A binder for this site on a plasmid stabilization protein from Alphaproteobacteria had to solve a mixed chemical problem. Hydrophobic side chains lay beside charged ones on the helices, and a strand edge offered backbone hydrogen bonds, so covering the greasy surface risked burying polar groups without partners.

Target: MQTVELSAKALKQLRSLPLVDRDVLLNKLQTFAQTGRGDVKKLKGSHFFRLRHGDWRAVFDRKDNVLFVLDIAHRRDIYK

Starting nanobody: QVQLVESGGGLVQPGRSLRLSCAASGYIIEPDEMAWYRQAPGKQRELVASILTYGITAYADSVKGRFTISRDNGKNTVYLQMNSLKPEDTAVYYCNVDDDGYWGQGTQVTVSS

Predicted starting complex, target first:
Amino acid sequence: MQTVELSAKALKQLRSLPLVDRDVLLNKLQTFAQTGRGDVKKLKGSHFFRLRHGDWRAVFDRKDNVLFVLDIAHRRDIYK
Amino acid sequence: QVQLVESGGGLVQPGRSLRLSCAASGYIIEPDEMAWYRQAPGKQRELVASILTYGITAYADSVKGRFTISRDNGKNTVYLQMNSLKPEDTAVYYCNVDDDGYWGQGTQVTVSS
């Protein structure tokens, strides 16, 4: 069972999301950490994963029972 | 009226621990995010740790692994357990709710020999 943690960067990014999307994204991250269910893909050529909610993406790493979110952005801005 | 009351600060030797508490009142709806910030003299206020819904947390790199943020379910109270304190942790510590503009008086933490 994994816990969810955000980087300081990801927290700042999360605060800029509309409130509804913020809550849903956090819920989806927690659900994936607890159950393994969600719209998640492994990013090609890396150890990172991407969770999708609408136009929003969360990029995270998984290690030591922690789902560590590095980046949250709009799909047009992610991977830059 | 919204009020934030920080407590638990003090003067301690390096390597020791302190536990900070903050009671937030005057909120009609339970806050989504509670956080600790700190400000040293002549520096900008900086995030130390945040706790969000579902127990999701964030930490500044400088405190990760040494500090632990927690909150009481059903209460508007947030805590900061500060272990392995360093002189660099010396600051006034403030709590904040939902990243808004309300600040309490803070609690002084001084880490010195």
């Amino acid at each position: 069972m994994q816990t969810v943690e955000l980087s300081a960067k990801a927290l700042k990014q999360l605060r800029s999301l509309p409130l509804v999307d913020r809550d849903v994204l956090l819920n989806k991250l927690q659900t994936f950490a607890q159950t393994g269910r969600g719209d998640v893909k492994k990013l090609k050529g890396s150890h990172f994963f991407r969770l999708r909610h609408g136009d929003w993406r969360a990029v995270f790493d998984r290690k030591d029972n922690v789902l560590f979110v590095l980046d949250i952005a709009h799909r047009r801005d992610i991977y830059k | 009226q919204v009020q934030l009351v920080e407590s638990g600060g003090g003067l301690v030797q390096p390597g020791r621990s302190l536990r900070l508490s903050c009671a937030a009142s005057g909120y009609i709806i339970e806050p989504d995010e509670m956080a600790w910030y700190r400000q040293a003299p002549g520096k900008q206020r900086e995030l130390v740790a945040s706790i969000l819904t579902y127990g999701i947390t964030a930490y500044a790199d400088s405190v990760k692994g040494r500090f632990t943020i927690s909150r009481d379910n059903g209460k508007n109270t947030v805590y900061l357990q500060m272990n392995s304190l360093k002189p660099e942790d010396t600051a006034v510590y403030y709590c904040n709710v939902d990243d808004d503009g309300y600040w309490g008086q803070g609690t002084q933490v001084t880490v010195s020999s």

Numbering runs sequentially along each chain, without an antibody scheme. All structures here were computer models, and every effect on binding was predicted by evaluating them, with nothing measured.

Initially, the nanobody's CDR2 covered the target's Val4, Leu6, Leu11 and Leu26, while CDR1 Glu33, framework Tyr37 and CDR3 Asp99 engaged the target's Arg15. Each mutant was built on the running best and compared with it. Substitutions were always in the nanobody, and the residues they touched belonged to the target.

S50L+L52K+G55E altered CDR2, where Leu52 lay against Leu11 and Leu26, Ser50 grazed Leu11 and Gly55 grazed Val4. It was predicted to be severely damaging, with no reliable binding mode. Placing a charged lysine between leucines was a plausible cost, although the other substitutions could have contributed.

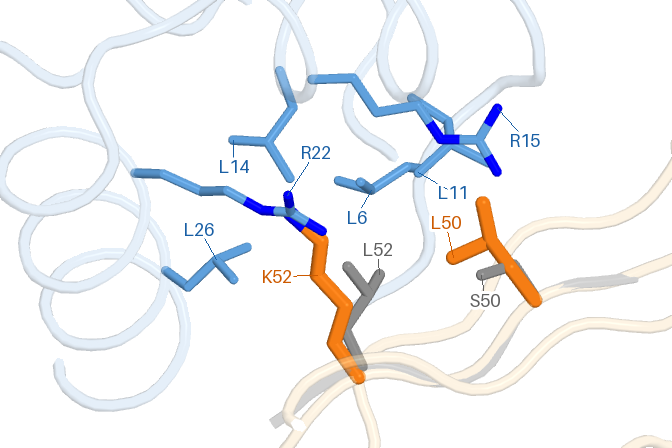
L52K and S50L overlaid on the earlier pose near target Leu11 and Leu26, with old side chains gray, new ones orange and target residues blue. In every panel, a dashed line is a polar contact in that particular model; a bond that most other predictions lack is treated as absent in the text.

In T57Y+D99N, CDR2 lost a threonine whose backbone hydrogen-bonded to Leu6, and CDR3 lost its salt bridge partner for Arg15. This mutant was expected to be a stronger binder and became the running best. Tyr57 formed backbone bonds with both Val4 and Leu6, while neutral Asn99 still rested against Arg15. Longer strand pairing may have helped, but neither substitution was tested alone.

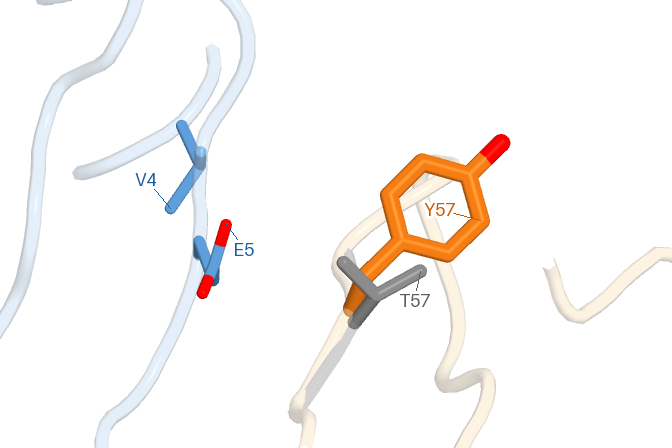
T57Y beside target Val4 and Glu5.

Y54V+Y57T+A58V undid that tyrosine at the strand, enlarged Ala58 against Leu6 and Leu11, and removed CDR2 Tyr54, which hydrogen-bonded to Asp23 and covered Leu26, Asn27 and Gln30. The prediction was a far weaker binder. No dependable pose emerged, so contacts could not explain the loss.

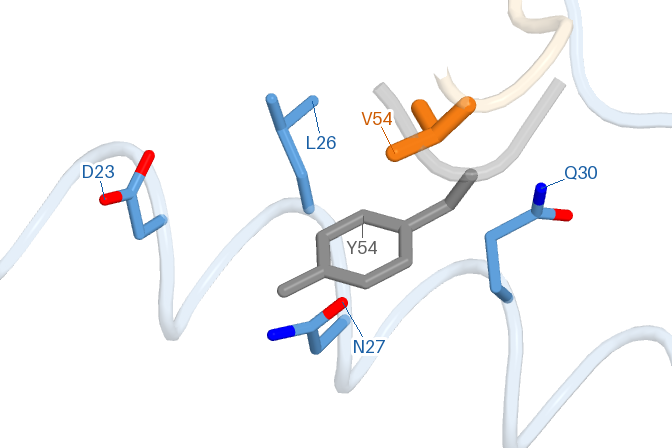
Y54V near target Asp23, Leu26, Asn27 and Gln30.

Y54Q+N99Y exchanged the same helix-covering ring for a flexible amide and replaced the asparagine on Arg15. The pair was predicted to be damaging. Gln54 kept Leu26 and made a backbone hydrogen bond to Gln30 but lost Asp23 and Asn27, while Tyr99 still leaned on Arg15. The new contacts apparently failed to repay those surrendered.

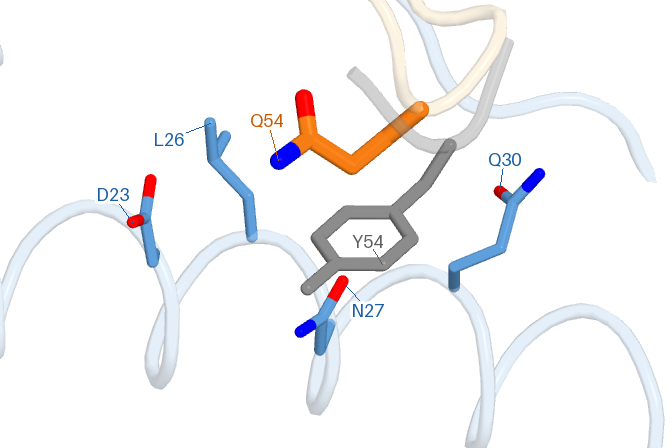
Y54Q near target Leu26 and Gln30.

E33D+I56Y+A58L shortened the acid paired with Arg15 and enlarged two CDR2 residues: Ile56, nestled among Val4, Leu6 and Leu26, and Ala58, on Leu6 and Leu11. A much weaker binder was expected, and its placement was uncertain. Aspartate may have fallen short of the arginine, or tyrosine may have crowded the isoleucine's space.

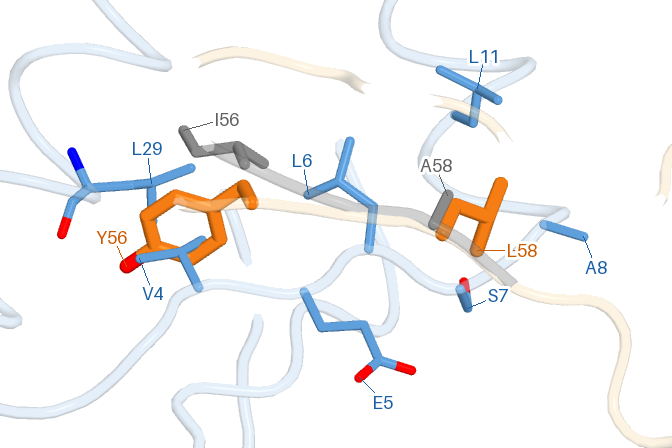
I56Y and A58L overlaid on the earlier pose around target Val4, Leu6 and Leu11.

L52Y+A58L enlarged both residues lying on Leu6 and Leu11, with Leu52 also reaching Leu26. This was predicted to be heavily damaging and gave no trustworthy complex. A tyrosine hydroxyl among leucines could have lacked a hydrogen-bond partner, though Leu58 was equally open to suspicion.

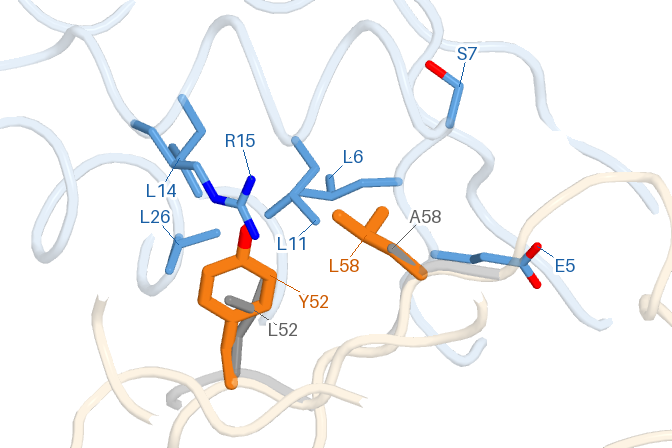
A58L and L52Y overlaid on the earlier pose near target Leu6, Leu11 and Leu26.

With L52H+Y54N+Y57V, polar groups replaced the leucine in the hydrophobic patch and the tyrosine bonded to Asp23, while valine took the strand-pairing position. The mutant was expected to bind far more weakly, with no settled pose. Histidine and asparagine probably offered Leu26 a poorer nonpolar cover.

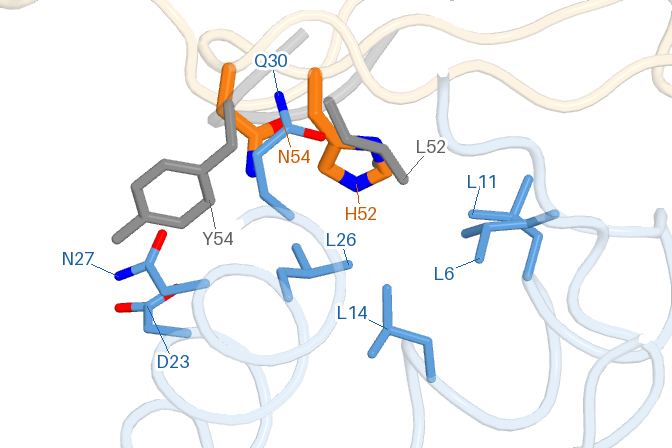
Y54N and L52H near target Leu6, Leu11, Asp23 and Leu26.

Y54L+Y59E removed the ring spanning Asp23 to Gln30 along with CDR2 Tyr59, which only brushed Glu5 and Leu6. The predicted damage was large, and the model found no convincing arrangement. Repulsion between Glu59 and the target's Glu5 was one possible cause.

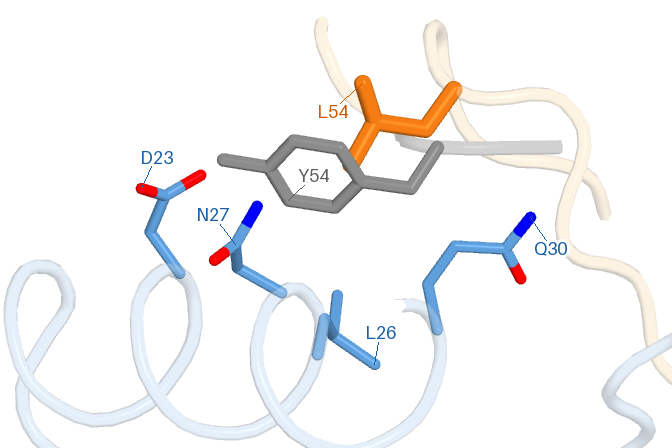
Y54L overlaid on the earlier pose near target Asp23, Leu26 and Gln30.

E33A+Y57F deleted the carboxylate paired with Arg15 and the hydroxyl of the residue whose backbone bound Val4 and Leu6. It was expected to be a weaker binder. Phe57 preserved both backbone bonds, but Ala33 made no lasting contact. Losing the Arg15 salt bridge was the likelier cause, and a new one from nanobody Asp98 to target Arg22 apparently did not compensate.

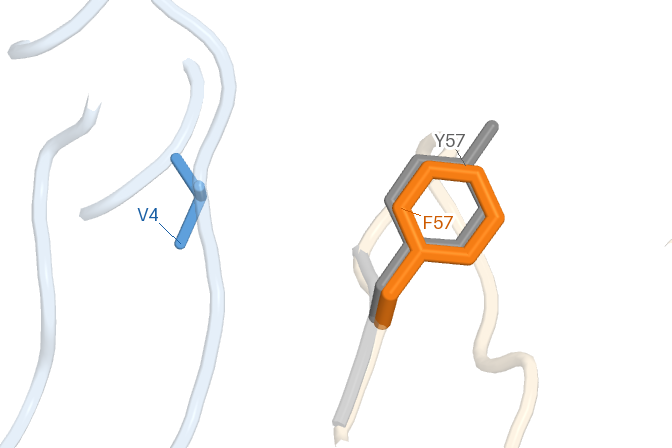
Y57F beside target Val4.

S50D+L52Y+Y57R changed the serine skimming Leu11, the leucine against Leu6, Leu11 and Leu26, and the tyrosine along the strand. The combination was predicted to be very damaging and could not be placed reliably. An acid and a hydroxyl near Leu11 may both have been costly to strip of water.

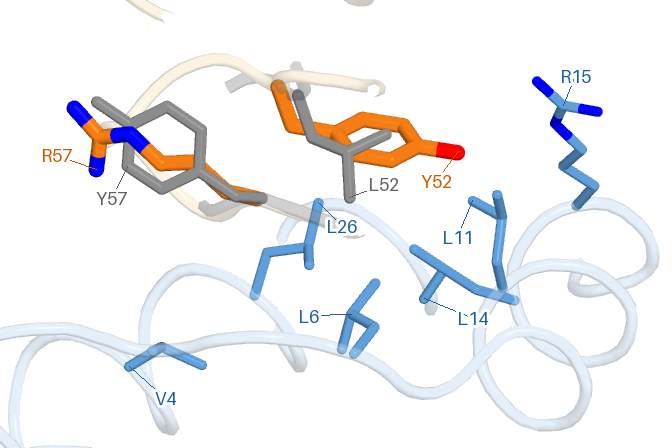
L52Y and Y57R near target Val4, Leu6, Leu11 and Leu26.

Y54I+A58W+Y59R replaced the tyrosine bonded to Asp23, the alanine on Leu6 and Leu11, and the tyrosine brushing Glu5. A far weaker binder was expected, despite several new contacts. Ile54 lay on Leu26, Asn27 and Gln30, Trp58 met Ser7 and Leu11, Arg59 paired with Glu5, and nanobody Asp32 reached Arg22. However, nanobody Leu47 and Leu52 left Leu11, and Tyr37 lost its bond to Arg15. The bulky tryptophan may have pried the central interface apart.

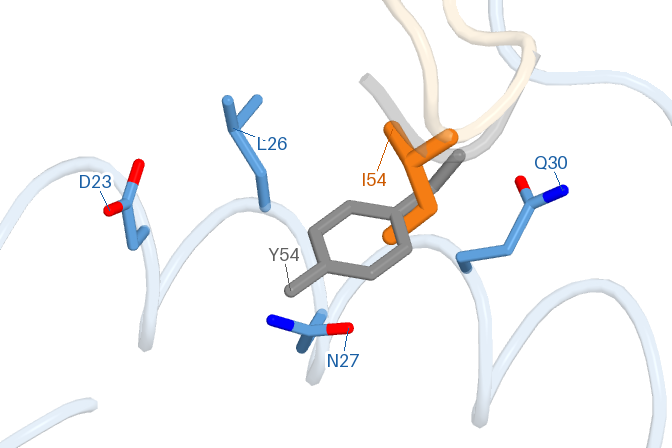
Y54I near target Leu26, Asn27 and Gln30.

L52F+Y54P put an aromatic ring where leucine touched Leu6, Leu11 and Leu26, and proline where tyrosine bonded to Asp23. It was predicted to be tolerated, with no clear gain, so the running best stood. Phe52 additionally reached Leu14, while Pro54 held only a backbone bond to Gln30. Nanobody Gly55 paired with the Val4 backbone, and Asp32 bridged to Arg22 while approaching the like-charged Asp23. Fuller hydrophobic packing may have offset the tyrosine's loss.

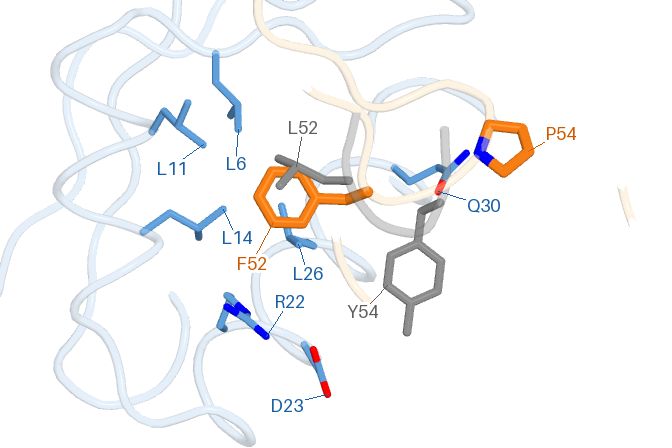
L52F and Y54P near target Leu11, Leu14, Leu26 and Gln30.

E33Q+T53I neutralized the partner of Arg15 and enlarged CDR2 Thr53, which lightly contacted Asp23 and Leu26. Severe damage was predicted, with no credible pose. Glutamine has glutamate's length without its charge, so the result again suggested that the salt bridge mattered, although Ile53 could have shared responsibility.

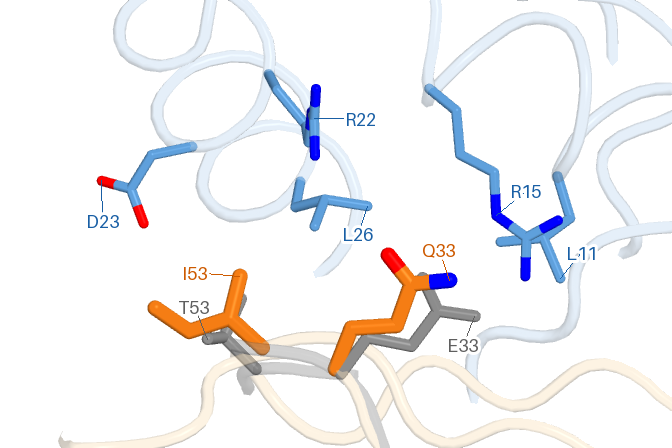
T53I and E33Q overlaid on the earlier pose near target Arg15, Asp23 and Leu26.

L52F+Y54V+A58Y revisited the leucine in the hydrophobic patch, the tyrosine across the helix and the alanine on Leu6 and Leu11. This mutant was expected to be a much stronger binder and became the running best. Phe52 again added Leu14, Val54 touched Leu26 and Gln30 with a backbone bond to the latter, and Tyr58 spread over Ser7, Ala8 and Leu11. Nanobody Asp32 again sat by Arg22 and Asp23, while Leu47 left Leu11. Since Phe52 had brought no net gain alongside proline, Val54, Tyr58 or their joint fit with it probably made the difference. Val54 had also appeared in a much weaker predicted binder, showing why one combination cannot condemn a substitution.

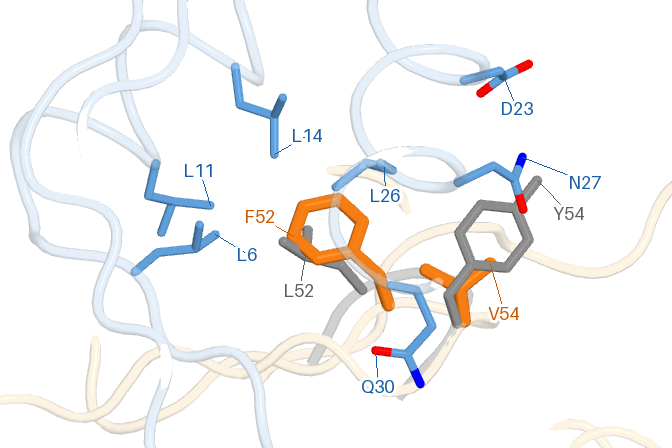
Y54V and L52F near target Leu6, Leu11, Leu14, Leu26 and Gln30.

T53L+Y57T changed a threonine that now had no persistent contact and the tyrosine paired with Val4 and Leu6. The substitutions were predicted to be tolerated, essentially neutral, and were not kept. Leu53 stayed clear of the target, Thr57 retained both backbone bonds, and nanobody Tyr59 settled against Glu5. Strand pairing therefore seemed not to require a ring.

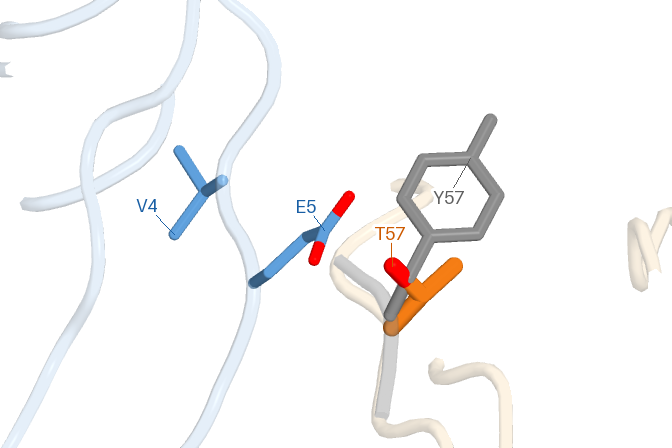
Y57T beside target Val4 and Glu5.

D32E+Y58F+D100S lengthened the CDR1 acid between Arg22 and Asp23, removed the hydroxyl from the ring on Ser7, Ala8 and Leu11, and replaced a CDR3 aspartate without stable contacts. It was predicted to be advantageous and became the running best. Glu32 kept the salt bridge and now packed along Arg22, though still near Asp23. Phe58 retained the tyrosine's contacts, and Ser100 made none. Extra reach and a less polar ring were plausible benefits that could not be separated.

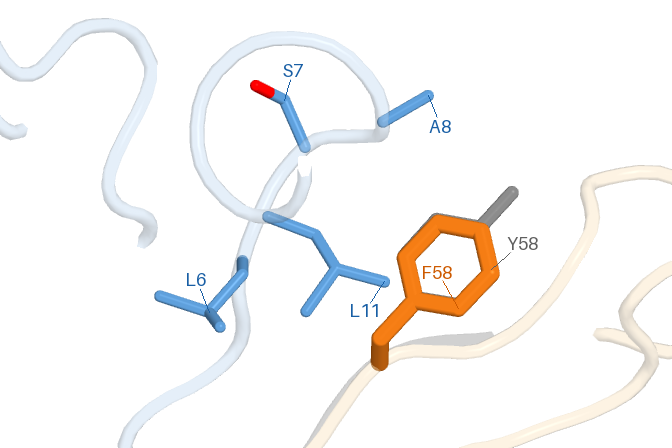
Y58F near target Ser7, Ala8 and Leu11.

S50Y+I56F introduced rings at the serine skimming Leu11 and Arg15 and the isoleucine among Val4, Leu6 and Leu26. The mutant was expected to be a far weaker binder and had no well-defined pose. Crowding seemed likely, as both mutants with a ring at position 56 had fared badly.

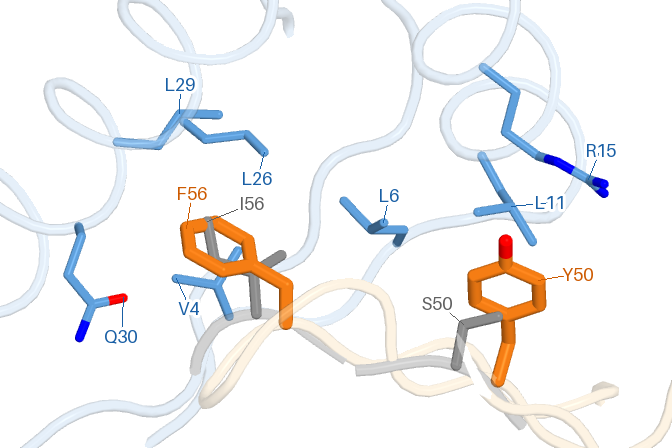
I56F and S50Y near target Val4, Leu6, Leu11, Arg15 and Leu26.

The best design overall carried D32E+L52F+Y54V+T57Y+A58F+D99N+D100S. It had a confidently modelled interface and was expected to be a much stronger binder than the start.

Final nanobody: QVQLVESGGGLVQPGRSLRLSCAASGYIIEPEEMAWYRQAPGKQRELVASIFTVGIYFYADSVKGRFTISRDNGKNTVYLQMNSLKPEDTAVYYCNVDNSGYWGQGTQVTVSS

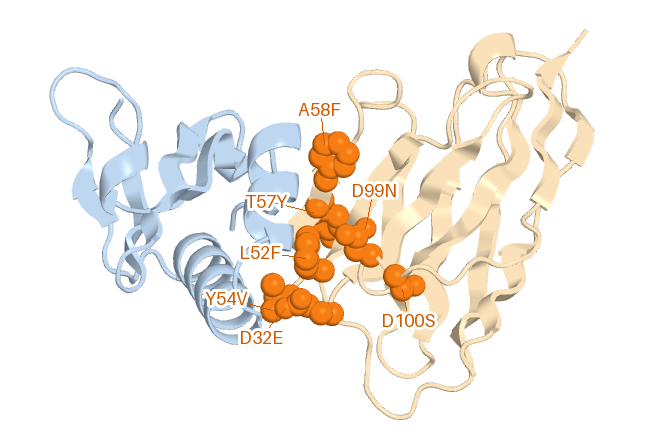
The final complex, with the target pale blue, the nanobody pale orange and side chains differing from the start as orange spheres.

The predictions favored a hydrophobic CDR2 flanked by acids facing the target's arginines. In the nanobody, that meant Phe52 against target Leu6, Leu11, Leu14 and Leu26, Ile56 among Val4, Leu6 and Leu26, and a phenylalanine or tyrosine at 58 over Ser7, Ala8 and Leu11. Compact Val54 suited Leu26 and Gln30 when accompanied by those rings, while position 57 supplied backbone pairing with Val4 and Leu6 using several different side chains. Glu33, supported by Tyr37, was the preferred partner for target Arg15, and Glu32 served Arg22, whereas position 99 could be neutral.

The models disfavored mutants with polar or charged groups at 52, larger residues at 50, rings at 56, valine, leucine or tryptophan at 58, or a shortened or missing acid at 33. Because every substitution came with others, these were tendencies of combinations, each still awaiting a test on its own.